The target was the major capsid protein.

Target sequence: MPTTTIFDTANIVRSCPNKAVSAIVDSSYPGVLVDGKKYIKAGTLVAGNGGSIFDDRTKAVVENKTEPEGIVLYDVDLTIDNTVSVLYAGEVYKDKVNGGDVTDTVKKALPLVKFISEK

Starting minibinder sequence: SEEILKELIKKLLEERGLRPAKMYYAEIDGRIAVLVDLEDEGKFAYANIYKEGNKIMILLRTPDGSEYVDNEEIKEAAEKLLQ

Predicted starting complex, target first:
């Protein structure tokens, strides 16, 4: 049987308390393809597809760069897992979220998240 | 039933010293996800259960990390739901 260890390194989080929920990734999410495997990367801005994951915890998430509900905490190989950790409160390094592209709209959508510059 | 599976997952998490508060069942694309909110606010767990060939795979995520679980009761409950 294959043994899979998902490394629990939250590289986007400054060492501080944070809060997250689990959520299912919508099958329509295209992912990042690496060697024929589909991944969702830490720092991806996500929200429930067609509704809030905080209203319906089983609502599947998709990437949402304008009205996110949270930030993916860890890289996940979507070929073996359909579930991600979604941070909704805490301190994160801005450079590691959405490729460093964190707009004022995103900050407004995530009022419990503080975006920190390393410099 | 999904309730039986949730109770078995709850028992598994309690054996690991965790305290589930709310649990949610979903089945998407032939995979089961049991999402778990823990009593410790902002902490979570989940089980992702699926068939790989003739075997039921149980991927459990807790605050301590992820592991594959070999639990016959959970496999039996999940197999009934995945039919």
């Amino acid at each position: 049987m294959p043994t899979t260890t998902i490394f629990d390194t939250a590289n986007i989080v400054r060492s501080c308390p944070n809060k997250a929920v689990s959520a299912i990734v919508d099958s329509s999410y295209p992912g990042v393809l690496v060697d024929g495997k589909k991944y969702i990367k830490a720092g991806t801005l996500v929200a429930g597809n067609g509704g809030s994951i905080f209203d319906d915890r089983t609502k599947a998430v998709v990437e949402n760069k304008t009205e996110p509900e949270g930030i993916v905490l860890y890289d996940v190989d979507l070929t073996i897992d359909n579930t991600v950790s979604v941070l909704y409160a805490g301190e994160v390094y801005k450079d590691k979220v959405n490729g460093g592209d964190v707009t004022d709209t995103v900050k407004k959508a995530l009022p419990l998240v503080k975006f920190i510059s390393e410099k | 039933s999904e309730e039986i599976l949730k109770e078995l997952i709850k028992k598994l998490l309690e054996e690991r010293g965790l305290r589930p508060a709310k649990m949610y069942y979903a089945e998407i694309d032939g995979r089961i996800a049991v999402l778990v909110d823990l009593e410790d606010e902002g902490k979570f767990a989940y089980a992702n259960i699926y068939k790989e060939g003739n075997k039921i795979m149980i991927l459990l995520r807790t605050p301590d990390g992820s592991e594959y679980v070999d639990n016959e009761e959970i496999k039996e409950a999940a197999e009934k739901l995945l039919q």

Every structure and every effect reported here came from a computational prediction of the interface, and none was measured.

## Mutant 1: Ala26

When binder alanine 26 was changed to valine, binding was predicted to strengthen. On the first strand, alanine had rested against target Thr58 alone, while valine also reached target Ile24. The branched side chain probably covered this nonpolar patch better. The mutant became the incumbent, the design on which the next mutation was made.

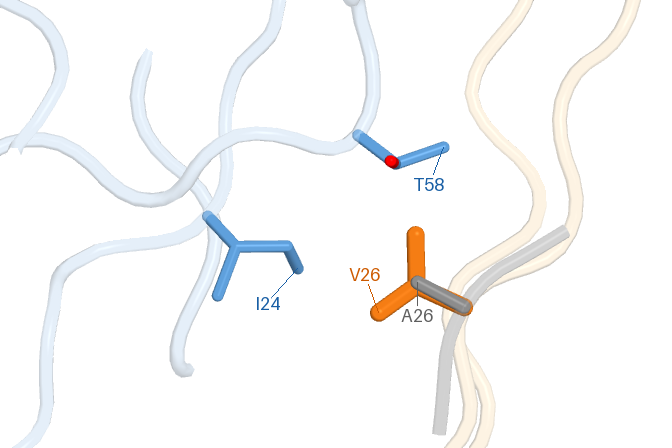
Alanine 26 to valine, with the old side chain in gray, the new one in orange, and target Ile24 and Thr58 in blue. Only one of the repeated predictions is pictured each time, with dashes for its possible hydrogen bonds; the text counts only contacts that most of the models share.

## Mutant 2: Arg31

Arginine 31 to tyrosine was evaluated next, and the result was a looser predicted binder than the incumbent. From the second strand, arginine had lain against target Ile80 and hydrogen-bonded to its backbone, whereas tyrosine leaned on target Asn82. The salt bridge from binder Arg61 to target Asp8 and the backbone bond from binder Ser66 to target Ile6 also disappeared. Losing the hold on Ile80 may have contributed, and arginine was kept.

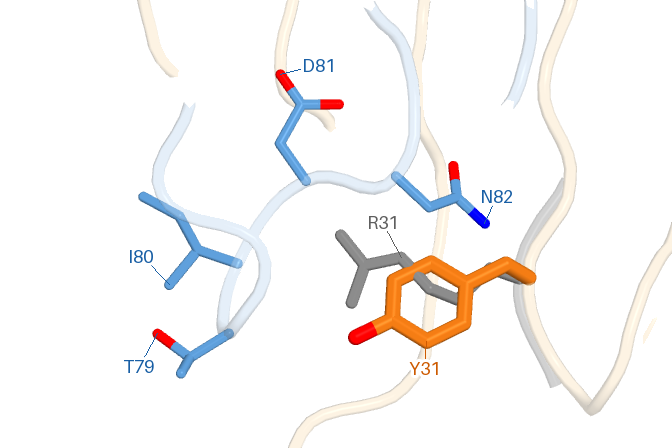
Arginine 31 to tyrosine, beside target Thr79, Ile80, Asp81 and Asn82.

## Mutant 3: Lys75

Introducing lysine 75 to glutamate left predicted affinity about where it was. Neither residue made a lasting target contact from the second helix. Binder Arg61 stopped packing against target Asp8 and Tyr74 at no evident cost, and the incumbent stood.

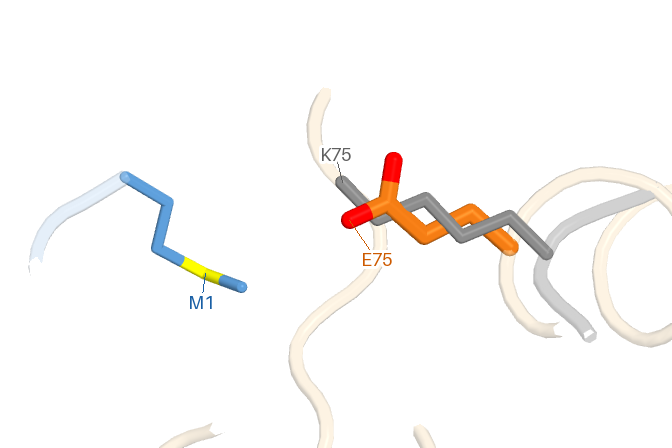
Lysine 75 to glutamate, with target Met1.

## Mutant 4: Ile28

Evaluated isoleucine 28 to lysine. This mutant was predicted to bind more strongly and became the incumbent. Isoleucine, on the first strand, had only grazed target Asn82, while lysine also brushed target Ile24, Asp26, Ser27 and Ala60. These contacts were all light, but a positive charge near Asp26 plausibly helped.

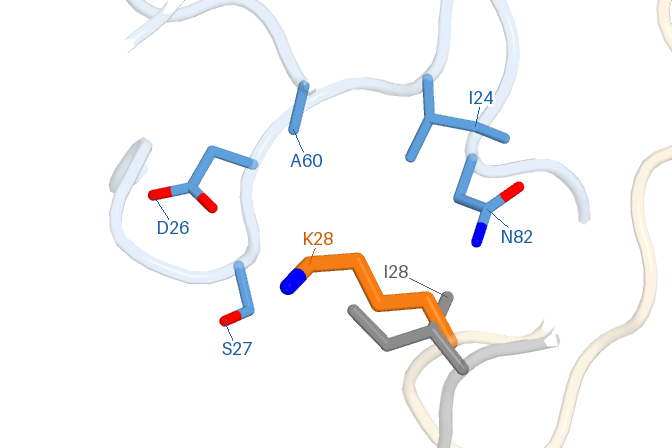
Isoleucine 28 to lysine, among target Ile24, Asp26, Ser27, Ala60 and Asn82.

## Mutant 5: Leu35

Taken alone, leucine 35 to tyrosine gave a mutant expected to bind far less tightly than the incumbent. Leucine, on the second strand, had sat against target Ser22. Tyrosine added target Ala23, Ile24 and Thr83, with a hydrogen bond to the Ile24 backbone. However, binder Phe44 lost target Val21, and the backbone of binder Ala45 lost its bond to Ser22. The larger ring may have wedged the neighbouring strand away from the target. Leucine stayed.

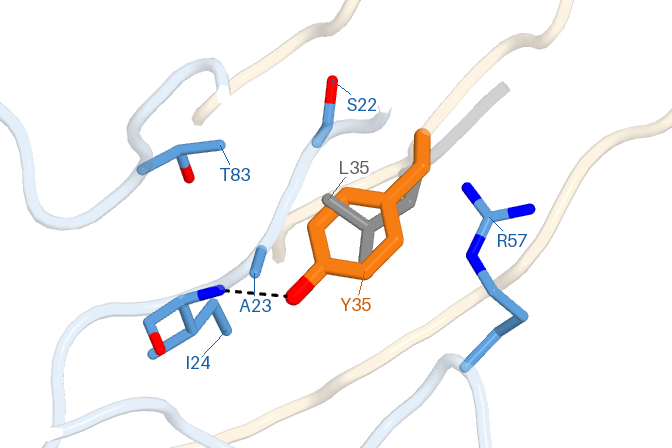
Leucine 35 to tyrosine, with target Ser22, Ala23, Ile24, Arg57 and Thr83.

## Mutant 6: Arg31

When arginine 31 was changed to glutamate, modelled binding weakened sharply, and the mutation was dropped. Arginine had bonded to the backbone of target Thr79 and Ile80, while glutamate bonded only to target Asn82. Binder Ser66 again lost its backbone bond to target Ile6. Glutamate cannot donate hydrogen bonds to backbone carbonyls, and repulsion from nearby target Asp81 may have deepened the loss.

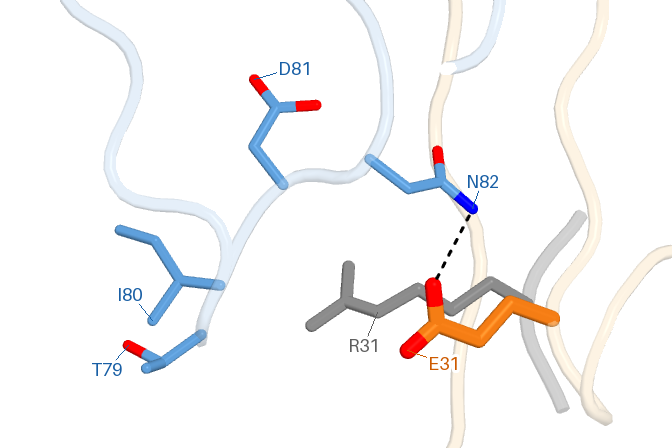
Arginine 31 to glutamate, beside target Thr79, Ile80, Asp81 and Asn82.

## Mutant 7: Phe44

The mutation under evaluation was phenylalanine 44 to histidine, and it gave a tighter predicted binder. On the third strand, both rings lay across target Ala20, Val21, Ser22 and Ser85. Histidine also hydrogen-bonded to Ser85 and the Ala20 backbone, suggesting that a ring with polar atoms suited this serine-rich surface. His44 was carried forward.

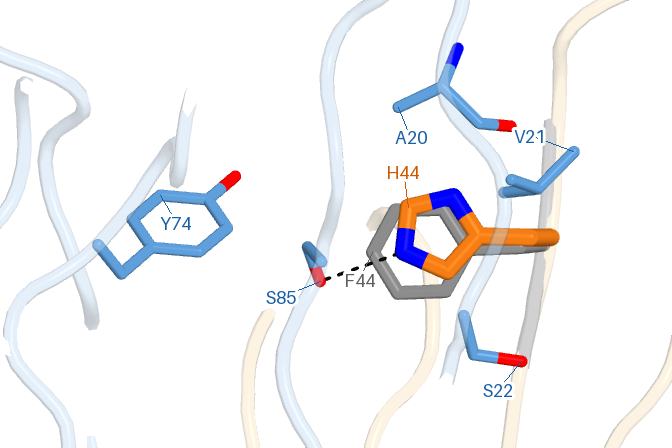
Phenylalanine 44 to histidine, with target Ala20, Val21, Ser22, Tyr74 and Ser85.

## Mutant 8: Asp64

Introducing aspartate 64 to glutamate preserved the computed affinity. Aspartate had made no stable contact from this loop, and the longer glutamate merely skimmed target Phe7. The mutation was not kept.

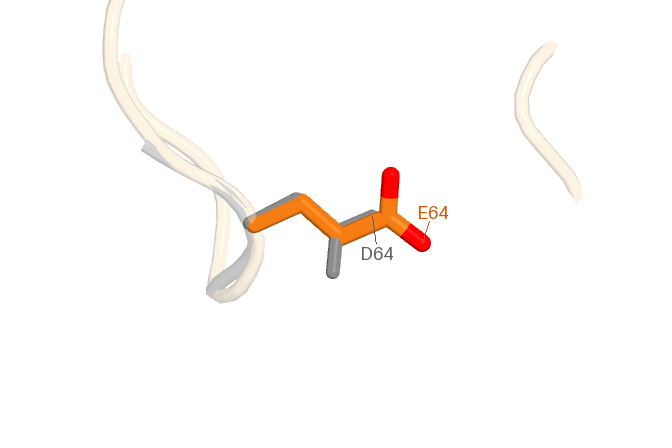
Aspartate 64 to glutamate, with no target residue close enough to be drawn.

## Mutant 9: Tyr50

Evaluated tyrosine 50 to arginine. This mutant was predicted to bind about as strongly as the incumbent, which remained in place. Tyrosine, on the third strand, had scarcely reached target Ile80, whereas arginine settled against it and bonded to its backbone. Meanwhile, binder Arg31 traded its Ile80 backbone bond for one to target Leu78 and left target Asn82, and binder Tyr46 stopped packing against target Asp81. The gains and losses appeared to cancel.

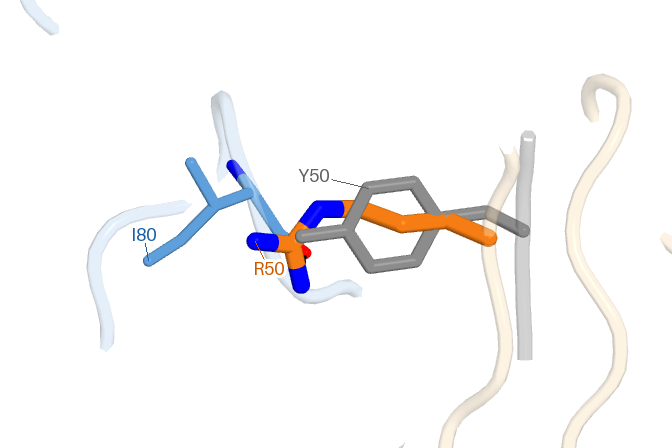
Tyrosine 50 to arginine, next to target Ile80.

## Mutant 10: Asp70

On its own, aspartate 70 to glutamate was expected to leave binding about as tight as before. Neither acid engaged the target steadily from this loop, and aspartate was retained.

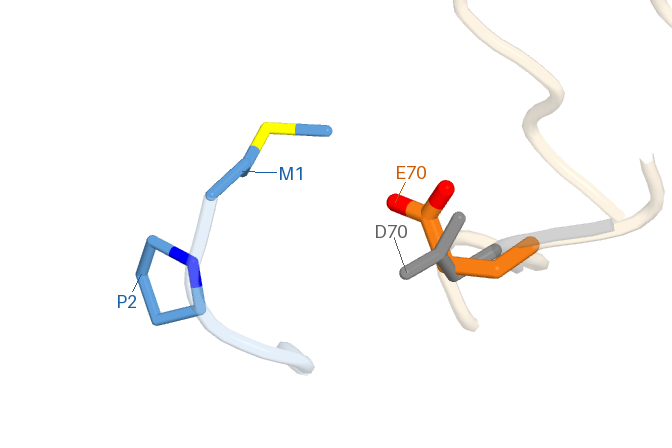
Aspartate 70 to glutamate, with target Met1 and Pro2.

## Mutant 11: Asp64

When aspartate 64 was changed to asparagine, predicted binding persisted essentially unchanged. The neutral amide, like the acid, found no lasting partner on the target, so this loop charge seemed unimportant. The incumbent stood.

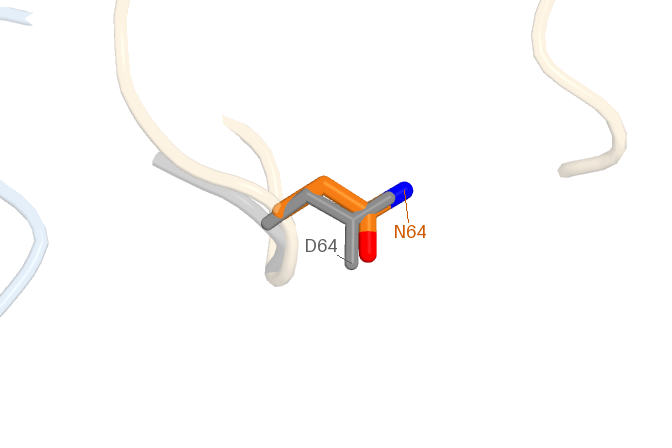
Aspartate 64 to asparagine, with no target residue near enough to show.

## Mutant 12: Ala45

Alanine 45 to serine was tested, and the mutant was modelled to be about as tight a binder as the incumbent. This third-strand position bonded to target Ser22 through its backbone in both cases, and the hydroxyl added no contact. Alanine stayed.

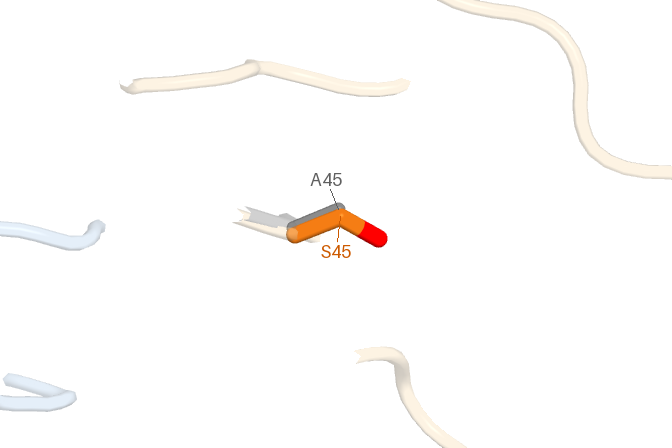
Alanine 45 to serine, with no target residue within drawing range.

## Mutant 13: His44 and Leu59

Introducing histidine 44 to leucine together with leucine 59 to tyrosine lowered predicted affinity. Binder Leu44 covered the same patch as histidine but lacked its hydrogen bonds to target Ala20 and Ser85. On the fourth strand, binder Tyr59 rested on target Asp81 as leucine had. The backbone bond from binder Ala45 to target Ser22 also vanished. The missing hydrogen bonds were a plausible cause, but neither mutation was tested alone. Both were discarded.

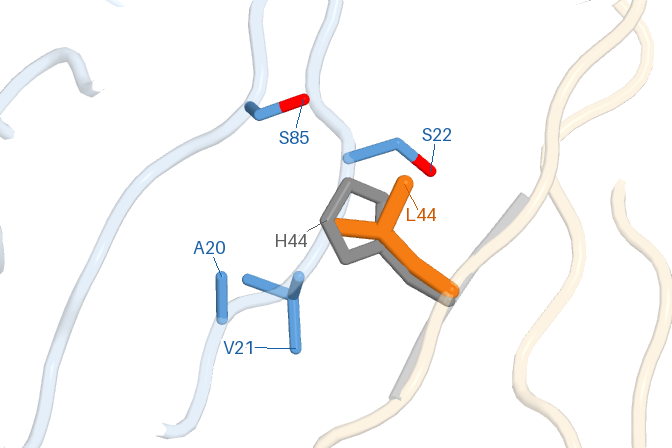
Histidine 44 to leucine, with target Ala20, Val21, Ser22 and Ser85.

## Mutant 14: Asp64

Evaluated aspartate 64 to phenylalanine. Computed binding was about as strong as the incumbent's. Even a large aromatic ring made only a glancing contact with target Phe7, so this loop position probably lay too far out to matter. Aspartate was kept.

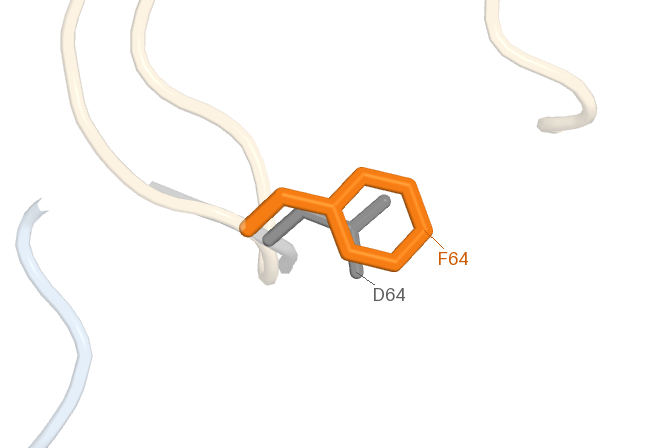
Aspartate 64 to phenylalanine, with no target residue close enough to appear.

## Mutant 15: Ser66

Taken alone, serine 66 to leucine gave a mutant expected to bind more tightly, and it became the incumbent. Both residues made the same backbone-to-backbone bond from the fifth strand to target Ile6. Elsewhere, binder Leu35 gained contact with target Ala23, and binder His44 lost its bond to the backbone of target Ala20. These contacts did not clearly explain the gain.

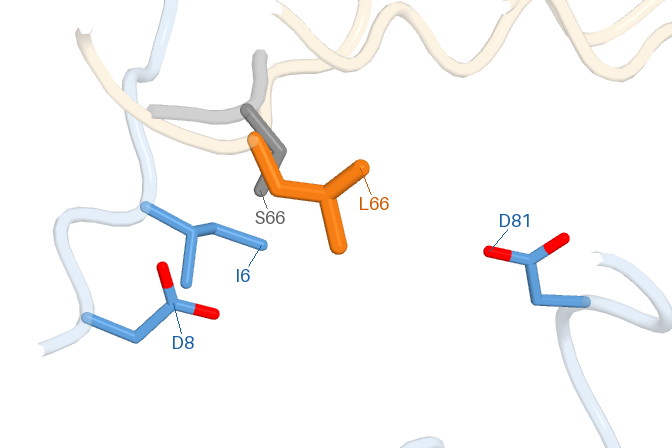
Serine 66 to leucine, with target Ile6, Asp8 and Asp81.

## Mutant 16: Tyr50 and Leu66

When tyrosine 50 to arginine and leucine 66 to tyrosine were applied together, binding was predicted to strengthen, and both were carried forward. Binder Arg50 lay against target Ile80 and took over the bond to its backbone from binder Arg31, which also lost contact with target Asp81. Binder position 66 exchanged its backbone bond with target Ile6 for a hydrogen bond to Asp81. Binder Lys28 now pressed against target Ala60 and Asp26, forming a salt bridge with the latter.

Arg50 alone had made little difference in an earlier incumbent. That pointed to Tyr66, whose hydroxyl is a natural partner for a carboxylate, or to the combination, but Tyr66 was not tested separately.

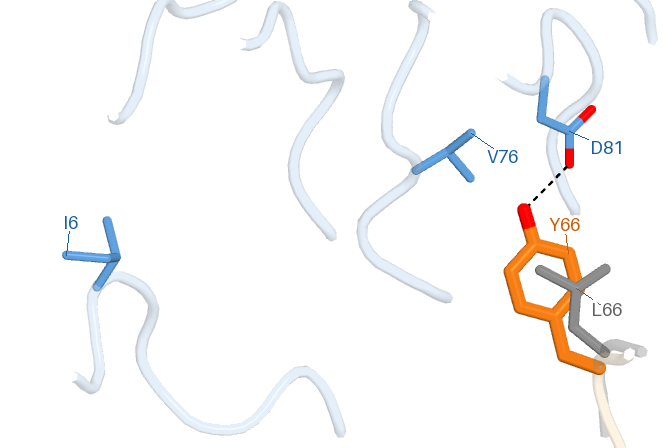
Leucine 66 to tyrosine, with target Ile6, Val76 and Asp81.

## Mutant 17: Tyr68

Tyrosine 68 to glutamate was examined, and the resulting binder roughly matched the incumbent in predicted affinity. Tyrosine, on the fifth strand, had lightly touched target Ile80, whereas glutamate paired backbone to backbone with target Thr4. The new bond brought no evident benefit, and tyrosine stayed.

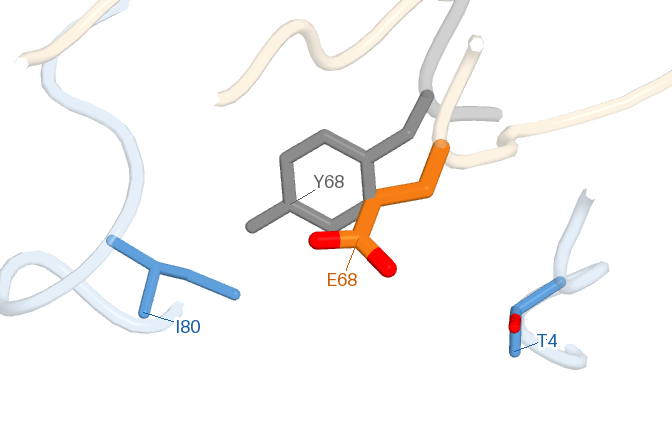
Tyrosine 68 to glutamate, with target Thr4 and Ile80.

## Mutant 18: Lys43

Introducing lysine 43 to glutamate kept the modelled affinity about level. Either side chain only brushed target Ala20 from this loop, which probably explained why reversing the charge mattered so little. The mutation was not adopted.

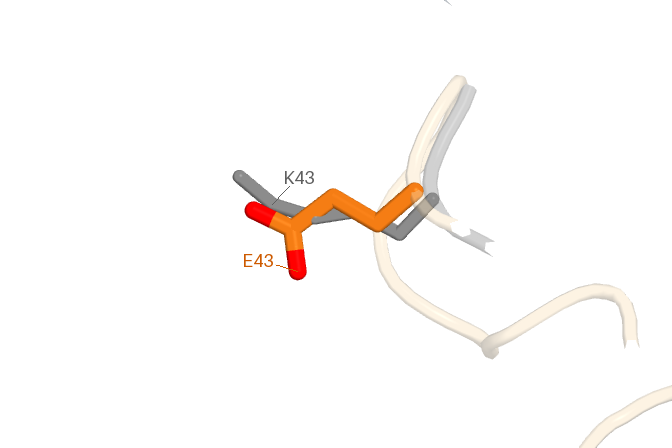
Lysine 43 to glutamate, with no target residue near enough to be drawn.

## Mutant 19: Arg31

By itself, arginine 31 to histidine gave a mutant expected to bind about as tightly as the incumbent. Arginine had bonded to the backbone of target Leu78 and Thr79 and rested on target Asn82. Histidine gave up those bonds and lay against target Asp81 and Asn82. Binder Lys28 gained a backbone hydrogen bond to target Asn82, and binder Glu67 met target Thr5. With binder Arg50 now holding target Ile80, position 31 may have become more tolerant, although histidine might simply have fitted better than tyrosine or glutamate. Arginine was retained.

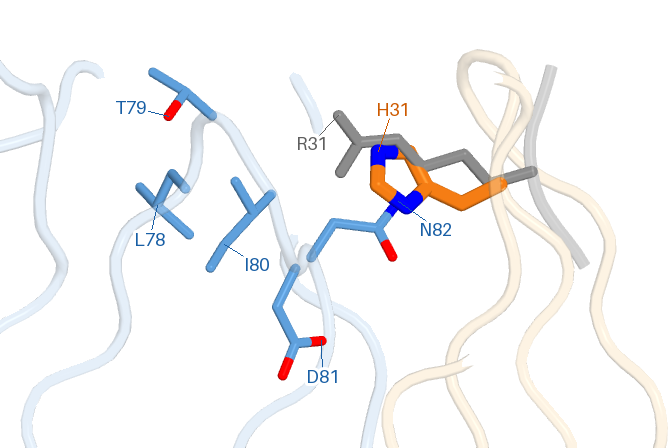
Arginine 31 to histidine, beside target Leu78, Thr79, Ile80, Asp81 and Asn82.

## The resulting design

The best design overall was mutant 16: SEEILKELIKKLLEERGLRPAKMYYVEKDGRIAVLVDLEDEGKHAYANIRKEGNKIMILLRTPDGYEYVDNEEIKEAAEKLLQ

It differed from the start at Val26, Lys28, His44, Arg50 and Tyr66. It was predicted to bind far better than the starting design, and its interface was modelled with confidence.

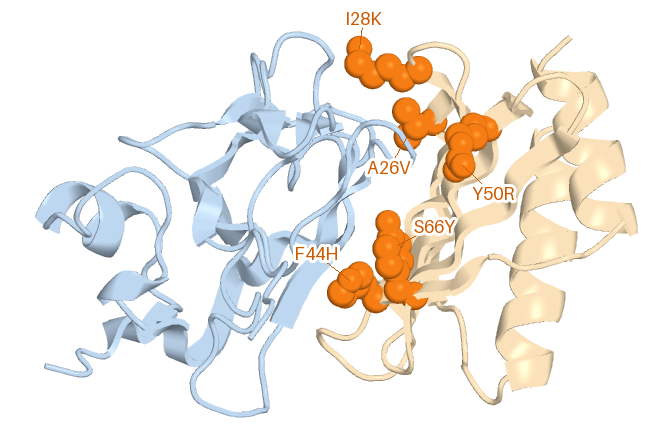
The whole final complex, with the target in pale blue, the binder in pale orange, and the side chains that differ from the start as orange spheres.

## What the predictions favored

Along the target strand from Lys19 to Ile24, the predictions favored a close fit without excess bulk. On the binder, that meant valine at 26, leucine at 35 and a hydrogen-bonding ring, histidine, at 44. The backbones of binder Gly42 and Ala45 bonded to this strand. Salt bridges flanked it, joining binder Lys28 to target Asp26, binder Asp37 to target Arg57, and binder Glu41 to target Lys19, although the latter two positions were never varied.

At the target loop from Leu78 to Asn82, the predictions favored hydrogen-bond donors. Binder Arg31 and Arg50 reached its backbone, while binder Tyr66 joined the untested Tyr46 and Asn48 in bonding to target Asp81.

The changes to avoid were a bulky tyrosine at binder position 35, glutamate or tyrosine at 31 while that position held target Ile80, and leucine at 44 combined with tyrosine at 59. The mutations tried at binder positions 43, 45, 64, 68, 70 and 75 made little predicted difference. Overall, the predictions favored compact packing against the target's strand and donors around its Asp81 loop.